Designing a minibinder against cytidylate kinase

The target, a cytidylate kinase sequence from Bacillota: MEKYVITISRQFASMGRCIAQSLSEELGIPFYDRDIVEQTAKRMELPISTISQEEENVRSVYFKRQYPLGMGIQSMQDEIYMVQQNIIRDLAEREPCIFVGRCSDSILADHPRRLSVFIYAPYRVRYENCIKRLGMMPSVAEKMIKNVDKSRIQYHRRYCKGYQDELTGKDLAIDSGRFGIEGAAQIIKSVMWAKGIIG

The starting binder, 75 residues long: NEEEDKIDKNLFFEVVDDLFWFYIINNGSESAFDFSIEVIDLLMEVLKDSKDKEDKEYYKILKKFKKQLEKWQKQ

In silico complex, binder last:
């Protein structure tokens, strides 16, 4: 079976993860976002394992003391990226799969059977998703959207080669507020057929 | 247990992952810590009285995440 990959980047609360799950179920293939973080923690042995599941935190304590806030965490950020890069490449070679975020589109830019997708929605739709789907207070929802969108852009500028904006390196962009979760998944499948990735 | 009253699973995990990276990308600053805790506490409050099995697991995830952030911030 030929391996193919779908990479899904998204604005916060545009429901990109939901679309990835829907697509995963329809195609019978795995998607990865949270699993990448946990696998990264395992491969780094300490800083990330303490984040996802902390059983012994001695090194996390020493890590903070050895790396003052700001400098130590920035170094850890680079180490996490390098490990995640290897994990993403390894998973892409095992079987057809979907990646959510983490510069996966840039990491897999040379993959011969890749489709790179960006999911967005109007601010009002994303705001309503935070309130209705998570019970966030309005002021928290506003801050979450602002802070997370900014953090994702900073991450991509640091790690995605040639990054100019959220559409850099994308084959397809979909407004999830207009098409819904299932509609977006169907559009992605149609483009996969058109590109000759499935069929 | 109505679907409209449940926390969306996918958005929940997106939030947990995004808060982790927000904290890391902002170098564990006091303001990043304060905001992350504000969001975590809000979600824990939403979930605290739920009888739903999955919501109880979400609460445990948030509790562990909060403890880890506190450990980092106190050092």
């Amino acid at each position: 079976m030929e391996k193919y990959v779908i990479t899904i980047s998204r604005q916060f609360a545009s429901m990109g993860r939901c679309i990835a799950q829907s697509l995963s179920e329809e195609l019978g293939i795995p998607f990865y976002d949270r699993d990448i973080v946990e696998q990264t923690a395992k491969r780094m042995e300490l800083p990330i394992s303490t984040i996802s599941q902390e059983e012994e935190n001695v090194r996390s304590v020493y890590f903070k003391r050895q790396y003052p806030l700001g400098m130590g965490i920035q170094s850890m950020q680079d180490e996490i990226y390098m490990v995640q890069q290897n994990i993403i490449r390894d998973l892409a070679e095992r079987e057809p799969c979907i990646f959510v975020g983490r510069c996966s589109d840039s990491i897999l830019a040379d993959h011969p059977r890749r489709l790179s997708v960006f999911i967005y929605a109007p601010y009002r739709v994303r705001y309503e998703n935070c309130i209705k789907r998570l019970g966030m207070m309005p002021s928290v929802a506003e801050k979450m959207i602002k802070n997370v969108d900014k953090s994702r852009i900073q991450y991509h500028r640091r790690y995605c080669k040639g990054y100019q904006d959220e559409l850099t390196g994308k084959d397809l962009a979909i407004d999830s507020g207009r098409f819904g979760i299932e509609g977006a998944a169907q559009i992605i499948k149609s483009v996969m057929w058109a590109k000759g990735i499935i069929g | 247990n109505e679907e409209e009253d449940k926390i969306d699973k996918n958005l929940f995990f997106e939030v947990v992952d995004d808060l982790f990276w927000f904290y890391i990308i902002n170098n564990g600053s006091e303001s990043a810590f304060d905001f992350s805790i504000e969001v975590i506490d809000l979600l824990m409050e939403v979930l605290k009285d739920s009888k739903d099995k999955e919501d109880k697991e979400y609460y445990k995830i948030l509790k562990k995440f909060k403890k880890q952030l506190e450990k980092w911030q106190k050092q």

The site mixes charged and hydrophobic surfaces. The binder's first helix meets target Arg17 and Arg152 as well as target Phe12, Ile80 and Tyr155. The loop before it lies against target Arg133, and the second helix covers target Met136, Met137 and Met144. All structures and binding outcomes here come from computation, with no laboratory measurement behind them. Each variant is made from, and compared with, the best design so far, called the incumbent. Swaps are always in the binder.

1. Problem: What happens on swapping Ile61 to Ala in the third helix? Solution: The variant underperforms in silico, and the starting design stays. Neither residue has a steady target contact. Elsewhere, binder Glu14 trades packing on target Phe12 for Arg17, and binder Val15 reaches target Met136. Removing bulk may alter how the helices settle, but the contacts offer no direct explanation.

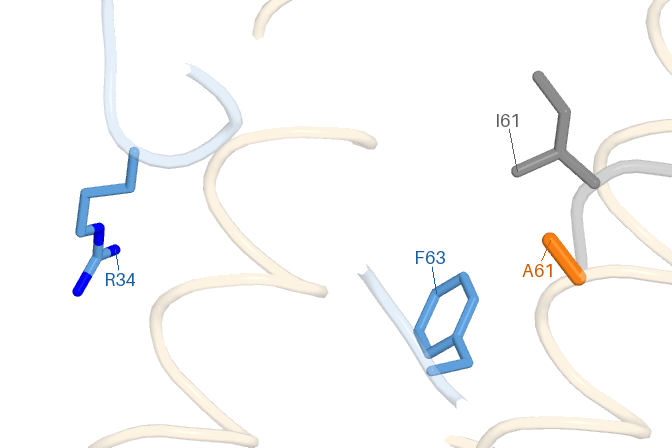
Ile61 to Ala near target Arg34 and Phe63, with the old side chain gray, the new one orange and target residues blue. Dashes in these pictures mark polar contacts in a single prediction; the description keeps to bonds found in a majority of the models.

2. Problem: How do Asn10 to Met, Leu11 to Val and Gln75 to Tyr fare together? Solution: Predicted binding is sharply reduced, and the variant cannot be placed reliably on the target. In the incumbent's first helix, Asn10 hydrogen-bonds to target Arg17 and Gln21, while Leu11 nestles among target Phe12, Ala13, Arg133 and Leu134. The binder's terminal Gln75 has no steady partner. Losing the amide at position 10 or shortening position 11 could each be costly.

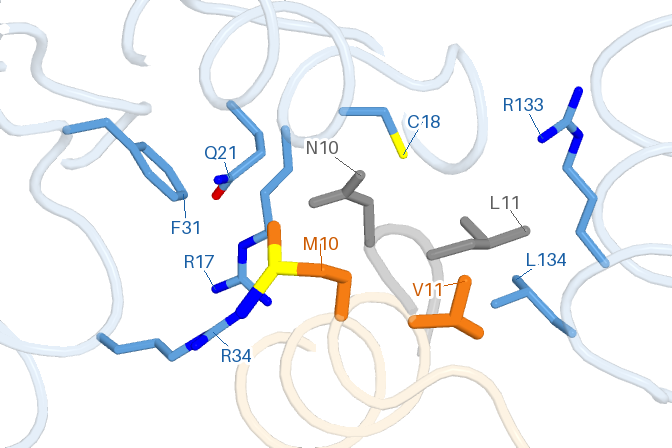
Asn10 to Met and Leu11 to Val, with target Arg17, Gln21, Arg133 and Leu134.

3. Problem: What follows from Ile25 to Thr, Asn27 to Gly and Lys64 to Asp? Solution: This variant outperforms the incumbent in silico and replaces it. In the first helix, Ile25 touches target Ser151, Gln154 and Tyr155, whereas Thr25 keeps only Gln154. In the following loop, Gly27 still grazes target Ile73 but leaves Gln74. Asp64, in the third helix, newly brushes target Arg59, and binder Val15 gains target Met136. A more polar position 25, a freer turn or a better charge match might help, but their effects cannot be separated.

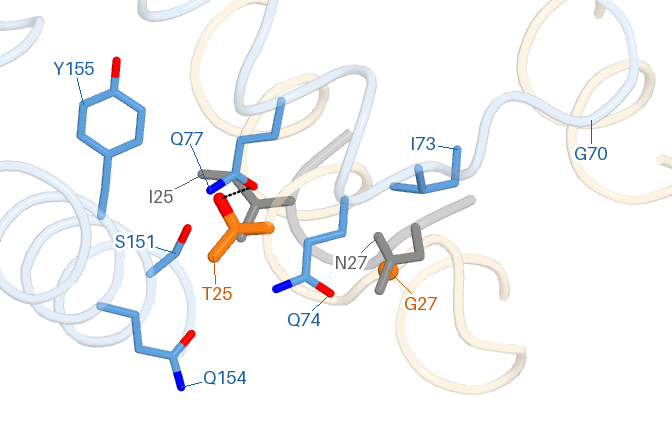
Ile25 to Thr and Asn27 to Gly, with target Ile73, Gln74, Ser151, Gln154 and Tyr155.

4. Problem: What is the effect of Leu11 to Ile, Glu14 to Asp and Lys60 to Gly? Solution: It is a large predicted loss, with no dependable bound arrangement. The incumbent's Glu14 rests on target Phe12, hydrogen-bonds to the Ala13 backbone and pairs with Arg152, a span that the shorter Asp may not cover. Branching closer to the backbone at position 11 could also spoil the fit, and Gly60 could loosen the third helix.

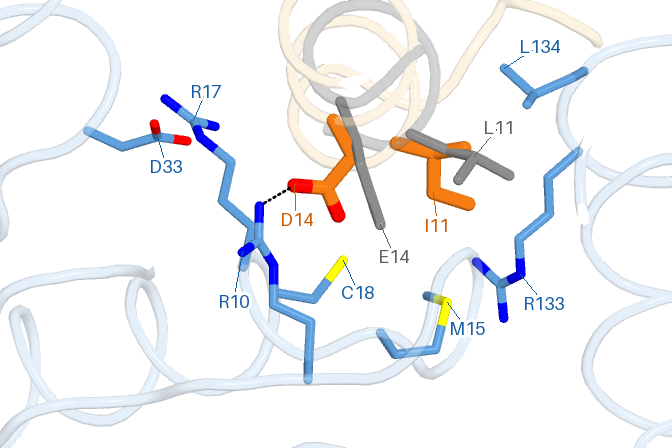
Leu11 to Ile and Glu14 to Asp, with target Arg10, Arg17, Arg133 and Leu134.

5. Problem: Where do Asp8 to Ile, Val39 to Phe and Phe65 to Ile lead? Solution: They are predicted to weaken binding greatly, leaving the binder's position uncertain. In the incumbent, Asp8 forms a salt bridge with target Arg133, Val39 meets target Met144, and Phe65 meets target Phe63. Ile cannot supply that charge, and a ring at position 39 might crowd the methionine, although no swap is isolated.

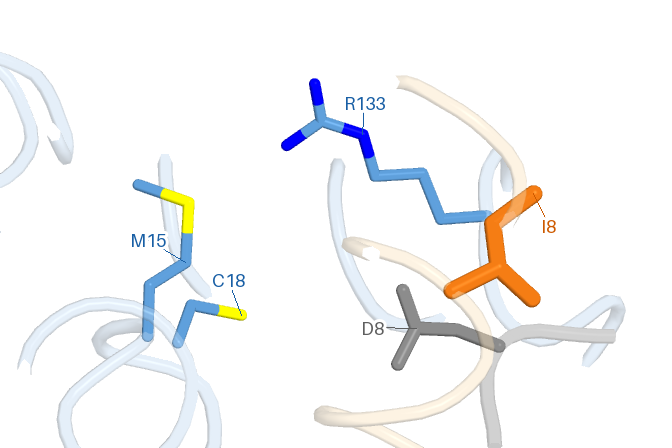
Asp8 to Ile, with target Met15, Cys18 and Arg133.

6. Problem: What about Glu14 to Ile, Thr25 to Tyr and Phe65 to Leu? Solution: The variant underperforms badly in silico and yields no trustworthy complex. Ile cannot reproduce the polar bonds from binder Glu14 to target Ala13 and Arg152, which is one plausible cause. Tyr also needs more room than Thr beside target Gln154, and Leu removes a ring that lies against target Phe63.

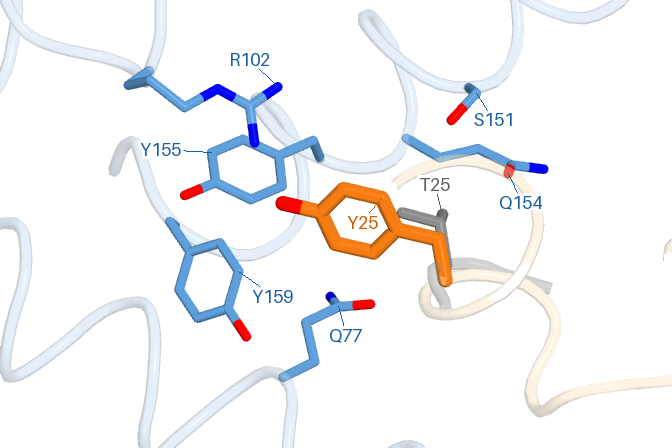
Thr25 to Tyr, overlaid on the earlier design's pose, with target Ser151, Gln154 and Tyr155.

7. Problem: How does the design respond to Gln68 to His in the third helix? Solution: Predicted binding is essentially unchanged, so Gln stays. Both side chains lean on target Phe63, suggesting that this contact accepts either an amide or a small polar ring.

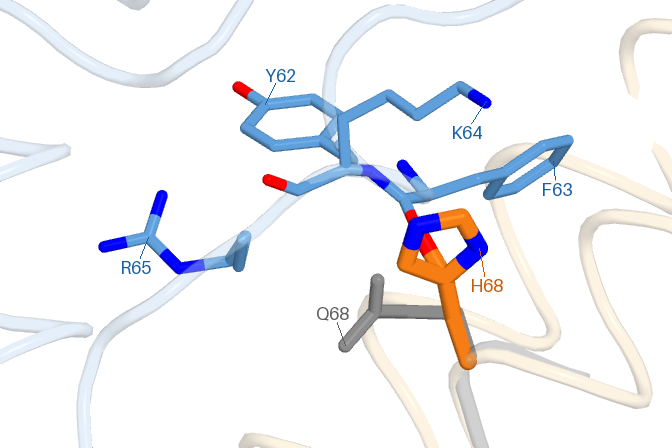
Gln68 to His, with target Tyr62, Phe63, Lys64 and Arg65.

8. Problem: What comes of Val15 to Leu, Trp21 to Phe and Gln68 to Glu? Solution: The predicted effect is strongly negative. Leu15 keeps the partners of Val15, target Phe12, Leu134, Met136 and Met144. Phe21 retains target Arg102 and Tyr155 but loses Ile80, and Glu68 leaves target Phe63. Binder Glu14 gains a salt bridge to target Arg10 while losing its bond to the Ala13 backbone. Extra bulk at position 15 may nudge the first helix, but any of the swaps could contribute.

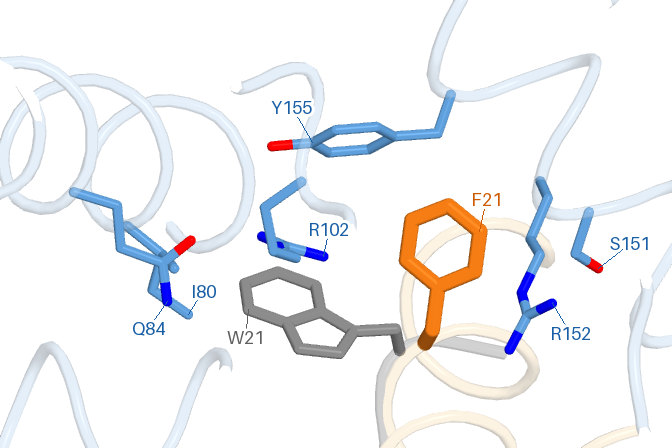
Trp21 to Phe, with target Ile80, Arg102 and Tyr155.

9. Problem: What does Asn10 to Lys do alone? Solution: It brings a large predicted loss, and no reliable placement emerges. Asn10 lies against target Arg17 and Cys18 and hydrogen-bonds to Arg17 and Gln21. Lys would put a longer, positive side chain beside that arginine. The position appears to favor a compact polar group, which also fits the Met in variant 2.

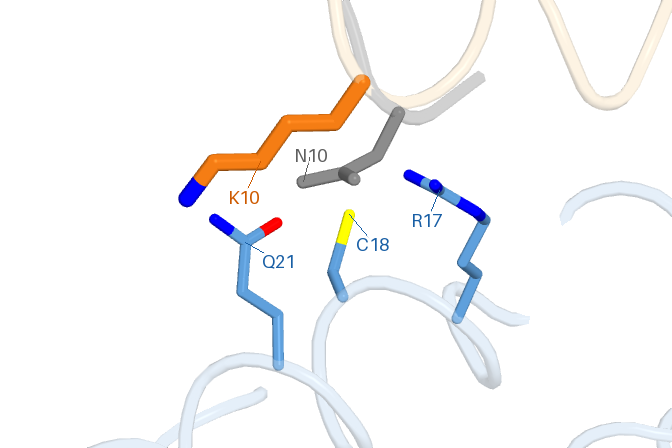
Asn10 to Lys, with target Arg17, Cys18 and Gln21.

10. Problem: How does a variant with Ile24 to Val, Gly28 to Val and Glu38 to Ile compare? Solution: Predicted binding falls steeply, and its docking is unresolved. The incumbent's Ile24 sits against target Ile73, Met76 and Gln77, and its Gly28 skims target Ile73. Its Glu38 touches target Val140 and pairs with Lys143. Reduced packing, a strained loop and a missing salt bridge are all possible reasons.

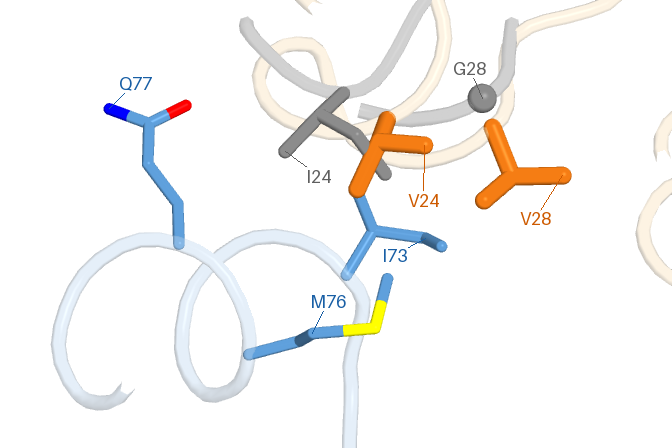
Ile24 to Val and Gly28 to Val, overlaid on the earlier design's pose, with target Ile73, Met76 and Gln77.

11. Problem: What results from the charge reversal Lys60 to Glu? Solution: The predicted effect is about neutral, and Lys is retained. From the third helix, Lys60 only brushes target Arg59, and Glu60 finds no lasting partner despite its complementary charge. Binder Thr25 also slips off target Gln154, at little apparent cost.

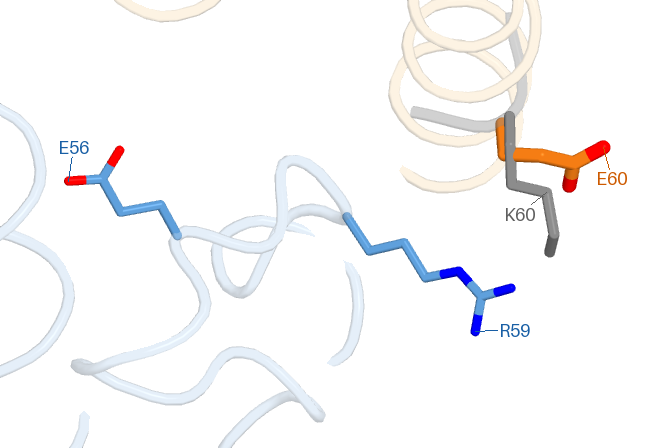
Lys60 to Glu, with target Glu56 and Arg59.

12. Problem: How does Asp8 to Asn fare in the opening loop? Solution: It is predicted to weaken binding. Asn keeps both the packing and the backbone-to-backbone hydrogen bond with target Arg133, but the salt bridge disappears. Because the two side chains are so alike in size, the comparison points to the negative charge itself.

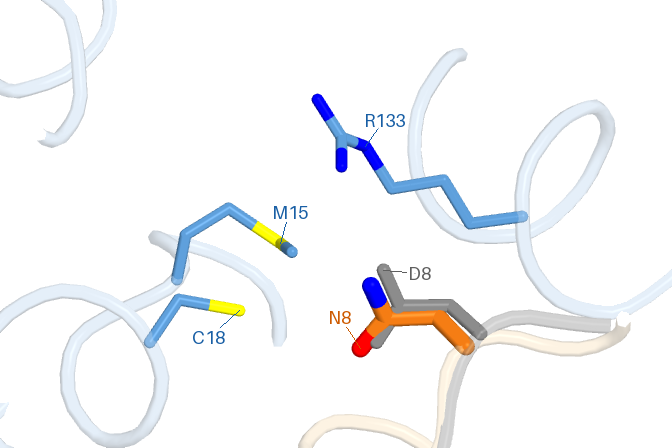
Asp8 to Asn, with target Met15, Cys18 and Arg133.

13. Problem: What happens with Leu42 to Asn in the second helix? Solution: Predicted binding is improved, and this variant becomes the incumbent. Like Leu, Asn lies against target Met136, Met137 and Val140, but it adds a hydrogen bond to the Met137 backbone. Binder Val39 also reaches target Val140. Even a hydrophobic patch has polar backbone groups, and satisfying one probably contributes here.

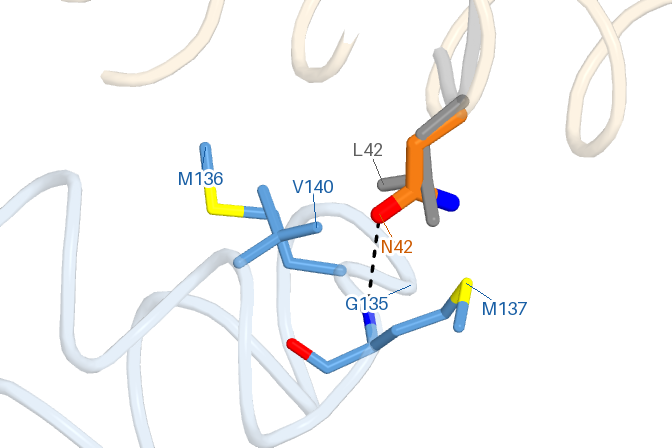
Leu42 to Asn, with target Gly135, Met136, Met137 and Val140.

14. Problem: What does Phe65 to Leu do by itself? Solution: The variant performs about level in silico, so Phe stays. In this background, neither side chain holds a steady contact with the target. That suggests the predicted loss in variant 6 owes more to its other swaps.

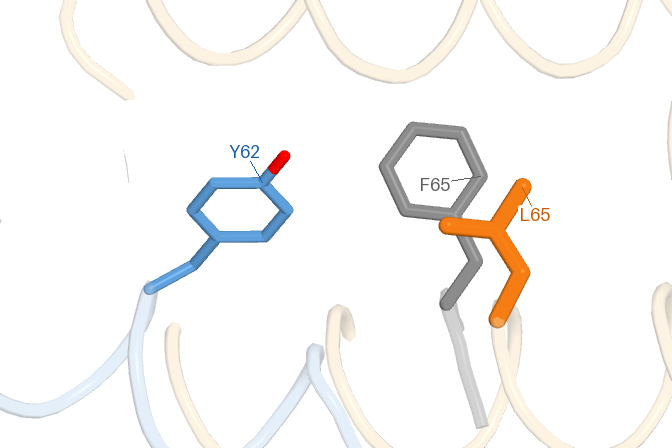
Phe65 to Leu, with target Tyr62.

15. Problem: What if Gly27 to Ser and Ile61 to Phe accompany Phe65 to Leu? Solution: The predicted effect is negative. Ser27 grazes target Ile73 just as Gly does. The incumbent's Ile61 now touches target Arg59 and Ser60, whereas Phe61 meets Ser60 and Phe63. Binder Leu65 also reaches target Phe63, and binder Leu43 loses target Leu134. Since Leu65 alone is neutral, a stiffer turn or the ring at position 61 seems the likelier cause.

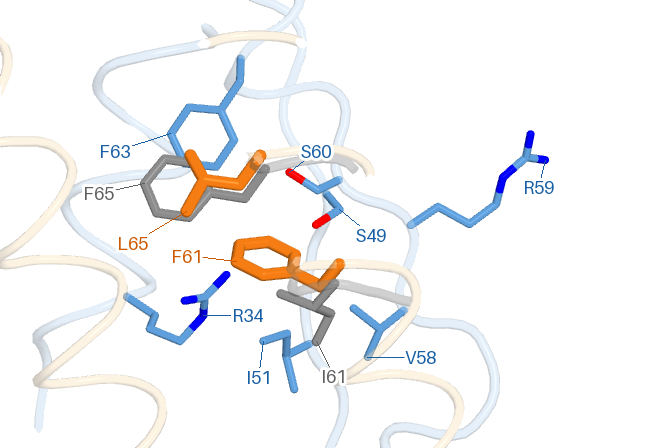
Ile61 to Phe and Phe65 to Leu, with target Arg59, Ser60 and Phe63.

16. Problem: What is the effect of Trp21 to Val in the first helix? Solution: Predicted binding is about the same, and the incumbent remains. Trp rests against target Ile80, Arg102 and Tyr155, while Val scarcely reaches Tyr155. A new contact between binder Trp72 and target Met76 may compensate, or the large ring may contribute less than its size suggests.

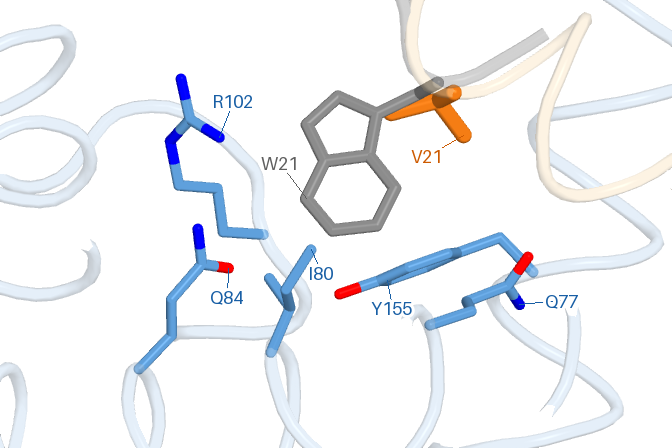
Trp21 to Val, with target Ile80, Arg102 and Tyr155.

The best design overall carries Ile25 to Thr, Asn27 to Gly and Lys64 to Asp from variant 3, plus Leu42 to Asn from variant 13. It far outperforms the start in silico, and its interface is predicted with confidence.

Its sequence: NEEEDKIDKNLFFEVVDDLFWFYITNGGSESAFDFSIEVIDNLMEVLKDSKDKEDKEYYKILKDFKKQLEKWQKQ

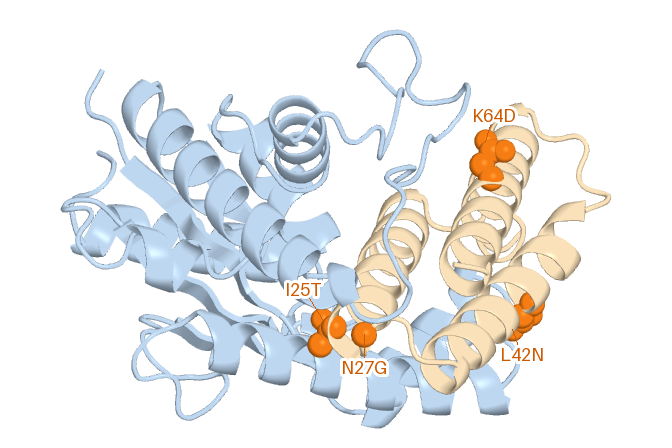
The whole final complex, with the target pale blue, the binder pale orange and side chains that differ from the start as orange spheres.

What, then, does this target want from a binder? The predictions favor well-placed polar groups: a negative charge at binder position 8 for target Arg133, a compact amide at 10 beside target Arg17 and Gln21, and Asn at 42 for the target Met137 backbone. Single swaps support each of these.

Less directly, combined swaps favor keeping binder Leu11 and Val15 against target Phe12, binder Glu14 and Glu38 opposite target Arg152 and Lys143, and binder Ile24 and Val39 on target Ile73 and Met144. Binder Thr25, Gly27 and Asp64 are favored as a set, and Ile is the preferred residue among those tried at 61. Binder positions 21, 60, 65 and 68 tolerate the single swaps tested.

The predictions argue against neutralizing binder Asp8, putting a long or positive side chain at position 10, or assuming that similar residues are interchangeable along the first helix. They favor preserving that helix's fit while adding a hydrogen bond where the target's backbone is within reach.